The starting design is a 63-residue minibinder that lays two helices against a largely helical face of a STAS domain-containing protein from Anoxybacillus. All structures and binding effects described here are predicted, not measured.

Target: MIDIVTCDDKIVVSFQQDINFETSRVMEETIQSQPWDTSHLQIDLSAVRFIDSSGVRLLISWLYPLKDRMRIEMTGVSAPIKHILSICQLDQFVDIK

Starting binder: SRAAVRAARHELFHLREAVVLTQRILRDAQRAGNKKDAKWARDMLKKFKGAARGVEKFLRENS

Here is the predicted structure of the unmutated complex.
Amino acid sequence: MIDIVTCDDKIVVSFQQDINFETSRVMEETIQSQPWDTSHLQIDLSAVRFIDSSGVRLLISWLYPLKDRMRIEMTGVSAPIKHILSICQLDQFVDIK
Amino acid sequence: SRAAVRAARHELFHLREAVVLTQRILRDAQRAGNKKDAKWARDMLKKFKGAARGVEKFLRENS
């Protein structure tokens, strides 16, 4: 559901499914089990085609506490997903590529 | 349809959860004097509450 790879001072998180009411609880459990000790967090959304309000809440709850502690970058972001992230003003926290 | 009502109930639940989270962010930003984060939280609260009102209207009209 989420793949996490740590390399030096960079953590790469790859979401393998859409971020919605069906997936967000398990994703949140995985996220909460990590210490997030890094200077660079890269989030790969290339497999994500849809994010609902549950997914937006998850992303806010995860990334807001981290935003002043590390560089956060999102990659593989489709135009529809980029639009959702912009509406939710998450692009103020992260570099969307 | 029944599927649309079920989906709307799930959406409403999660929008309300987002409101609660964002209200806490706002309170923490105000207490810290963080005007940028407070503005962000107020803007997001407006969006989440507006979306929740729309879903509530849909549920009233279909129940």

Along the binder's first helix, H10 rests on target F21, while E11, H14 and L15 gather around target S53. Further on, A18, L21 and I25 cover target R57, I60, S61 and Y64. From the second helix, D37 meets target Y64 and K67, and W40, M44 and F48 lie across target V56, I60, C88, Q89 and F93. Each round changes the template, the best binder so far.

## Round 1: D43T

Should D43T be adopted, the target is predicted to be held about equally tightly. Aspartate and threonine both merely graze target Q89. A salt bridge appears between binder E17 and target R57 without evident benefit, and the template stays.

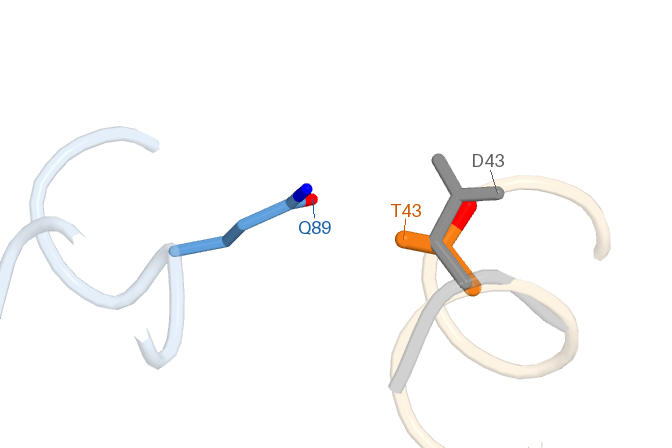
D43T beside target Q89, with the old side chain gray, the new one orange and target residues blue. Each close-up shows one of several predicted models, with close polar atoms joined by dashes; some don't hold up in repeat predictions, and the text doesn't count them.

## Round 2: W40F

The model suggests that W40F leaves affinity far lower than before. The tryptophan sits against target I60, Q89 and F93 and hydrogen-bonds to the Q89 backbone; with phenylalanine, the binder cannot be placed reliably. The smaller ring has no hydrogen-bond donor, so lost bulk, lost bonding or both may be responsible. W40 is retained.

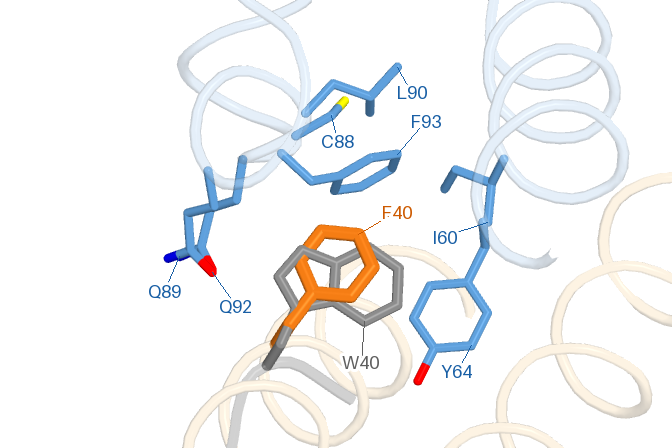
W40F among target I60, Y64, C88, Q89 and F93.

## Round 3: E17L and K47R

For this binder, E17L with K47R is expected to hinder binding severely. Both original residues are peripheral, E17 brushing target R57 and K47 brushing target I87 and Q89. The variant has no dependable placement, and such light contacts do not explain the loss. Neither change is kept.

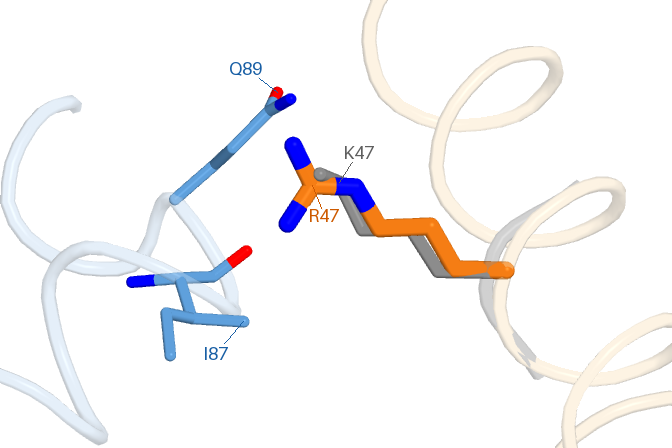
K47R near target I87 and Q89, with the variant laid onto the template's pose.

## Round 4: E11T

With E11T on the binder, predicted binding is far down against the template. The glutamate hydrogen-bonds to target S53, and no convincing complex emerges with threonine. Perhaps the short, branched side chain cannot reach the serine, or suits the helix poorly. E11 stays.

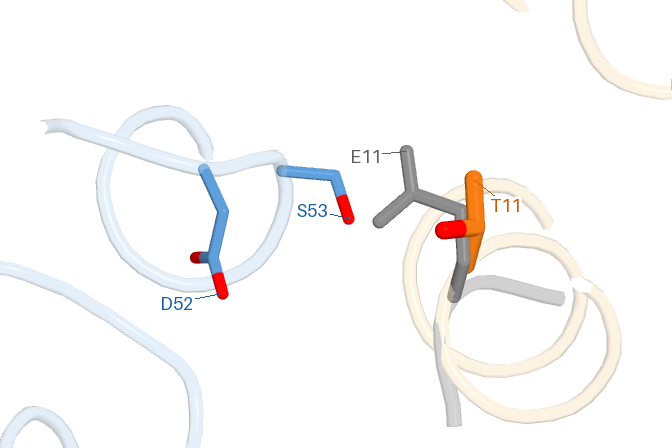
E11T beside target D52 and S53.

## Round 5: A18S

Should A18S be adopted, the target is expected to be held more weakly. Alanine nestles against target R57, whereas serine only skims target S53 and R57. A hydroxyl probably suits this close approach less well than a plain methyl, so the template keeps alanine.

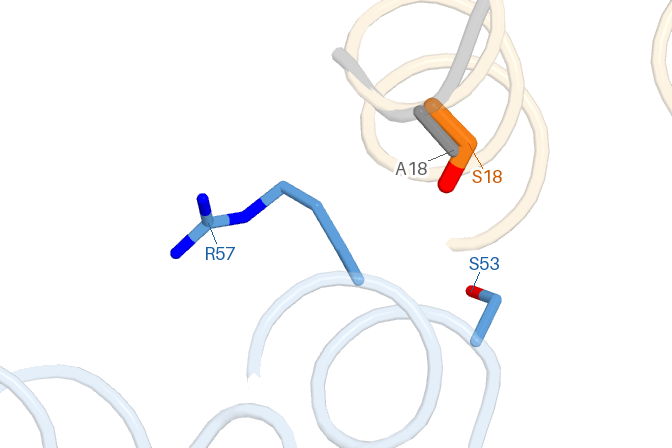
A18S facing target S53 and R57.

## Round 6: H14L and D37E

The model suggests that H14L with D37E leaves affinity much lower. Binder H14 lies over target S53 and S54, while D37 hydrogen-bonds to target Y64 and pairs with target K67. Leucine removes polarity and glutamate lengthens the acid's reach. Either could be disruptive, but the variant's position is too uncertain to tell, and both are dropped.

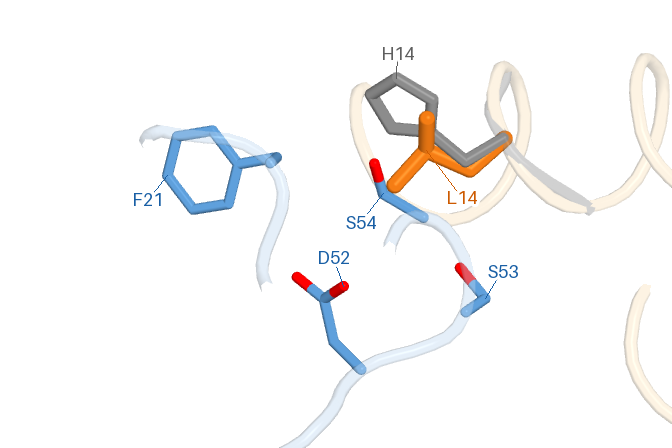
H14L overlaid on the template's pose, near target F21, D52, S53 and S54.

## Round 7: D37Y

For this binder, D37Y is predicted to hinder binding greatly. Tyrosine leans on target Y64 and K67 but gives up aspartate's hydrogen bond and salt bridge to them. New contacts elsewhere, including binder W40 against target Y64, do not compensate. This site seems to reward polar pairing over bulk, and D37 remains.

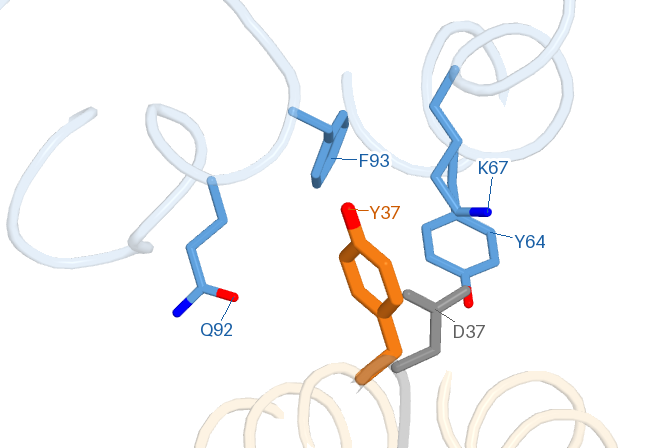
D37Y with target Y64, K67, Q92 and F93.

## Round 8: M44Y and K47E

M44Y and K47E together send computed binding far below the template's. The flexible methionine fits against target C88 and Q89, with the lysine at the margin nearby. The variant finds no well-defined seat. A rigid ring might crowd the site, or the acid might be unwelcome; the effects cannot be separated, and neither change survives.

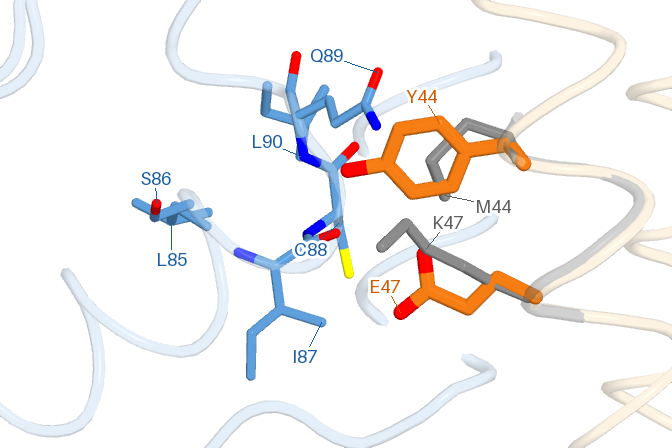
M44Y and K47E superimposed on the template's pose, along target L85 to L90.

## Round 9: H14F and I25M

Should H14F and I25M be adopted, the predicted hold on the target will be far weaker. The changes replace the histidine over target S53 and S54 and the isoleucine against target Y64. Phenylalanine may fit poorly beside the serines, but without a trustworthy complex or a single change to compare, that is conjecture. The template stands.

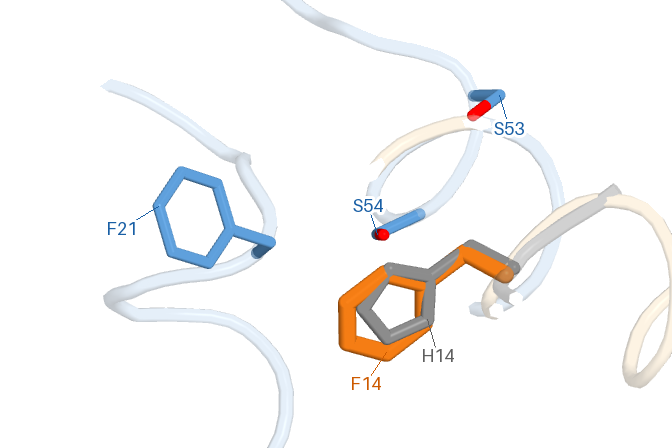
H14F near target F21, S53 and S54.

## Round 10: A18Q and W40T

The model suggests that A18Q with W40T leaves affinity far lower. Glutamine adds bulk where alanine meets target R57, and threonine removes the ring spanning target I60, Q89 and F93. The binding mode becomes uncertain, as with W40F, although A18Q may contribute too. Both are discarded.

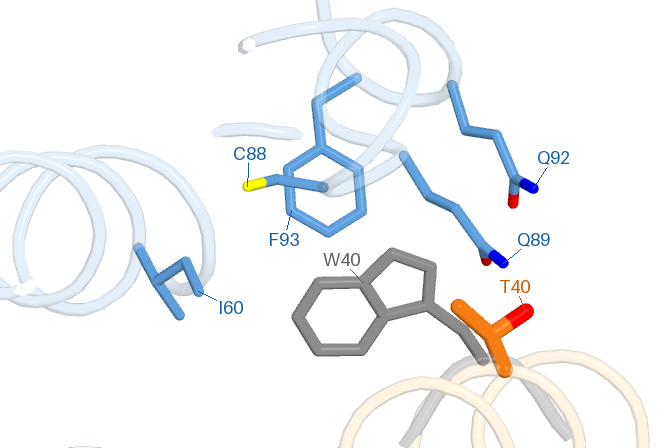
W40T laid onto the template's pose, among target I60, C88, Q89, Q92 and F93.

## Round 11: K47L

For this binder, K47L is predicted to help binding. Where lysine hardly reached target I87 and Q89, leucine settles onto target I87 and C88, and binder W40 also gains contact with target Y64. Leucine likely extends the second helix's hydrophobic face over a nonpolar patch that a charged side chain covered poorly. This variant becomes the template.

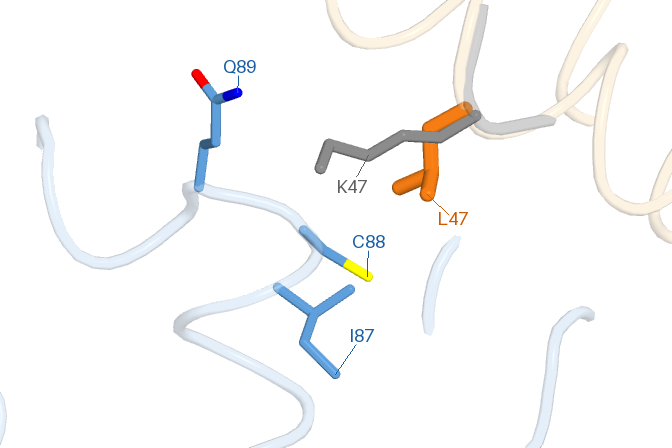
K47L beside target I87, C88 and Q89.

## Round 12: H10R and H14T

With H10R and H14T on the binder, modelled binding is up against the template. Arginine preserves the contact with target F21 and adds a salt bridge to target E22. Binder H14 touched target F21 and S54 in this template; threonine instead fits against target S53 and S54, hydrogen-bonding to the latter. Binder E17 also pairs with target R25, while L15 leaves target S53. Either change could account for the gain, and both are carried forward.

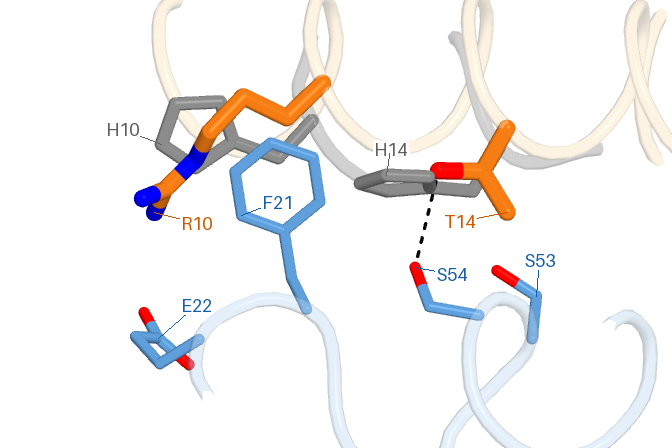
H10R and H14T with target F21, E22, S53 and S54.

## Round 13: A18E and M44V

Should A18E and M44V be adopted, the target is expected to be held far more weakly. Glutamate adds contact with target S53 and a hydrogen bond to the target R57 backbone, but binder E17 loses its salt bridges to target R25 and R57. Valine keeps methionine's contact with target Q89 but misses C88. Disturbed charge pairing and thinner packing are both plausible causes, so neither can be singled out. The template is unchanged.

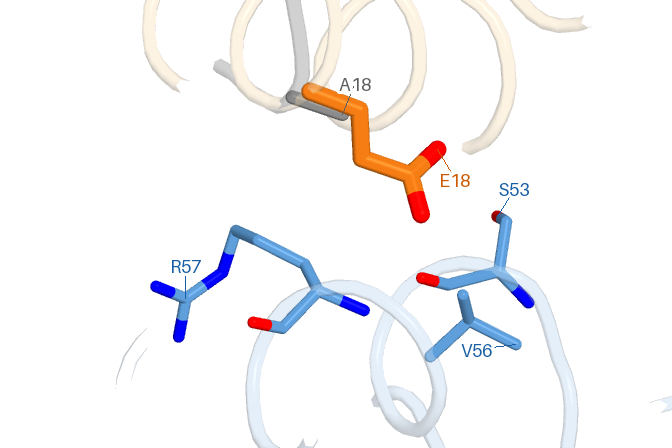
A18E facing target S53, V56 and R57.

## Round 14: R10H

The model suggests that R10H leaves affinity about where it was. Histidine still covers target F21, and the salt bridge to target E22 goes at little cost. This reversal points to H14T as the main source of the gain in round 12. The template keeps R10.

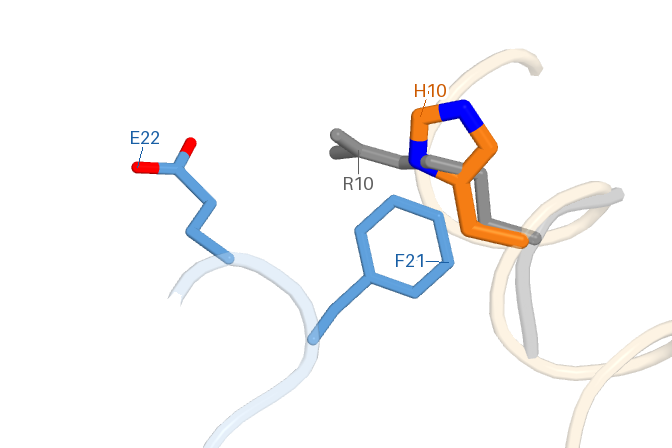
R10H beside target F21 and E22.

## Round 15: T14G and D43H

For this binder, T14G with D43H is computed to help binding. Glycine surrenders threonine's hydrogen bond to target S54, yet binder E11 gains backbone-mediated hydrogen bonds with target S53, despite lying close to the like-charged target D52. Removing the side chain may let the helix sit closer.

Histidine, meanwhile, rests on target Q89, which aspartate only brushed, and hydrogen-bonds to the target I87 backbone. Binder W40 loses its hydrogen bond to target Q89, and M44 its contact there. The credit cannot be divided, and both changes enter the template.

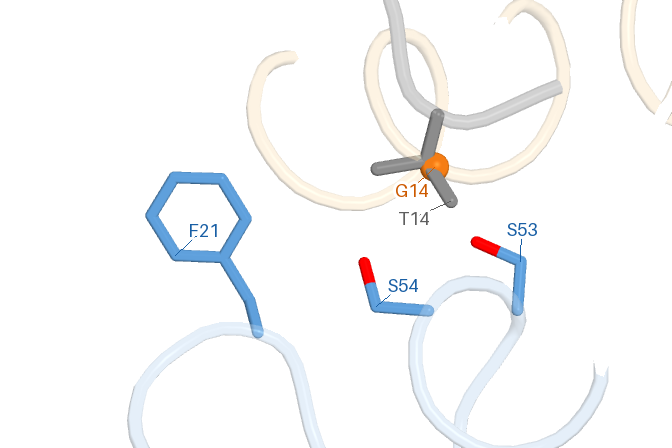
T14G near target F21, S53 and S54.

## Round 16: E17Y

E17Y on the binder takes predicted binding far below the template's. Tyrosine lies against target R57 but cannot replace glutamate's salt bridge to it. Binder E11 also loses much of its contact with target S53, suggesting that the charge pair helps seat the first helix. E17 stays.

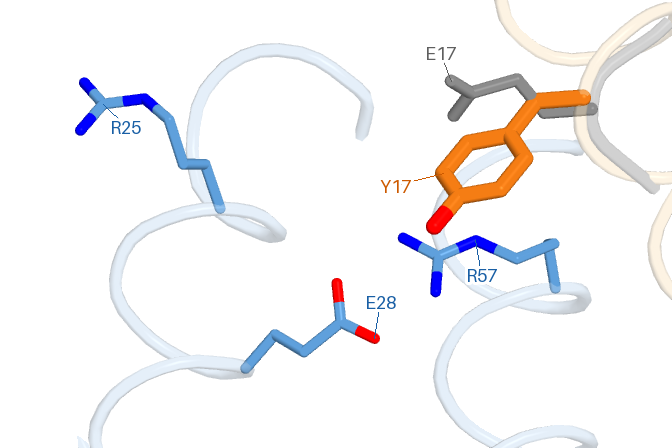
E17Y with target R25, E28 and R57.

## Round 17: A29Q and F48H

Should A29Q and F48H be adopted, the modelled hold on the target will be weaker. Glutamine meets target Y64 more fully than alanine did, but histidine scarcely reaches target V56 and I60, which phenylalanine covered. Binder W40 also slips off target I60. Poorer hydrophobic cover is a likely cause, though F48H is not tested alone. Neither change is kept.

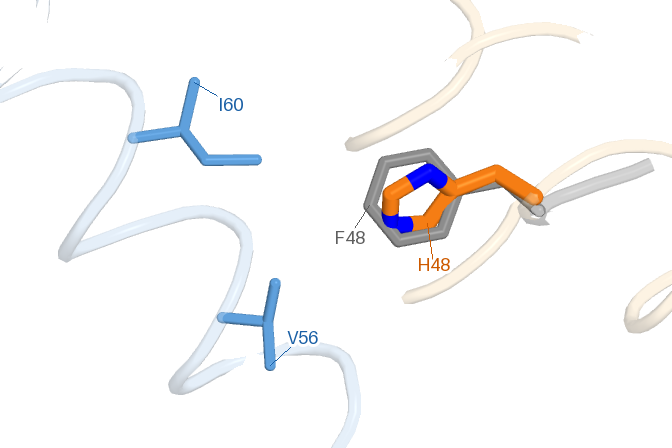
F48H beside target V56 and I60.

## Round 18: E11F and L15F

The model suggests that E11F with L15F leaves affinity lower than before. Binder F11 reaches target F50 and D52 and keeps its backbone hydrogen bond to target S53, but glutamate's other bonds there disappear. Binder F15 still touches that serine, without leucine's backbone hydrogen bond, and H43 loses its bond to target I87. Aromatic contact appears a poor exchange for this polar network, and the template stands.

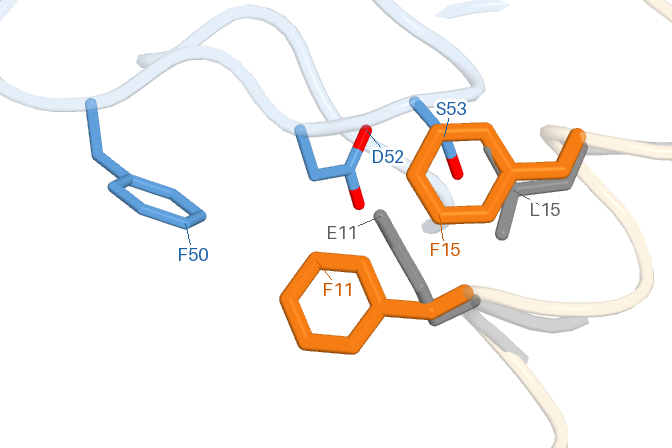
E11F and L15F around target F50, D52 and S53.

## What this target wants

The best design is that of round 15. It carries H10R, H14G, D43H and K47L relative to the start and is predicted to bind far better, through a confidently modelled interface.

Final binder: SRAAVRAARRELFGLREAVVLTQRILRDAQRAGNKKDAKWARHMLKLFKGAARGVEKFLRENS

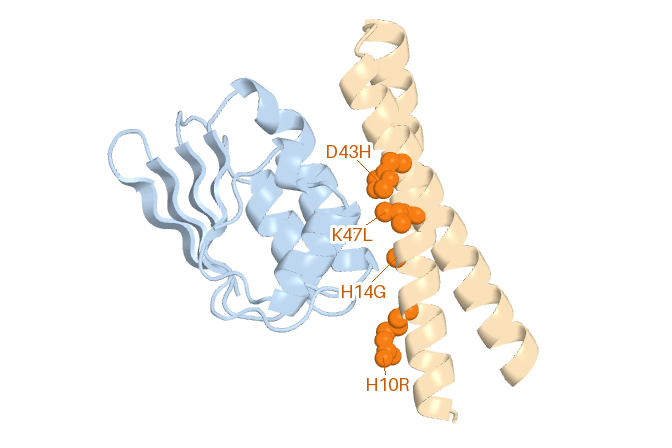
The final complex, with the target pale blue, the binder pale orange and side chains that differ from the start as orange spheres.

On the binder's first helix, the predictions favor a close fit around target S53 and R57: glutamate at 11 for hydrogen bonding, glutamate at 17 for the salt bridge, a small residue at 14 and alanine at 18. Position 10 covers target F21 about equally well with histidine or arginine. Binder L21 and I25 supply nonpolar contact, though neither is varied alone.

On the second helix, they favor aspartate at 37 against target Y64 and K67, tryptophan at 40 as a hydrogen-bonding anchor, and leucine at 47 on target I87. Paired changes also support histidine at 43, methionine at 44 and phenylalanine at 48, with less certainty.

The predictions argue against trading the acids at 11, 17 and 37 for aromatics, shrinking binder W40 or putting a polar residue at 18. Bulky hydrophobes at 14 and a polar ring at 48 are probably best avoided too.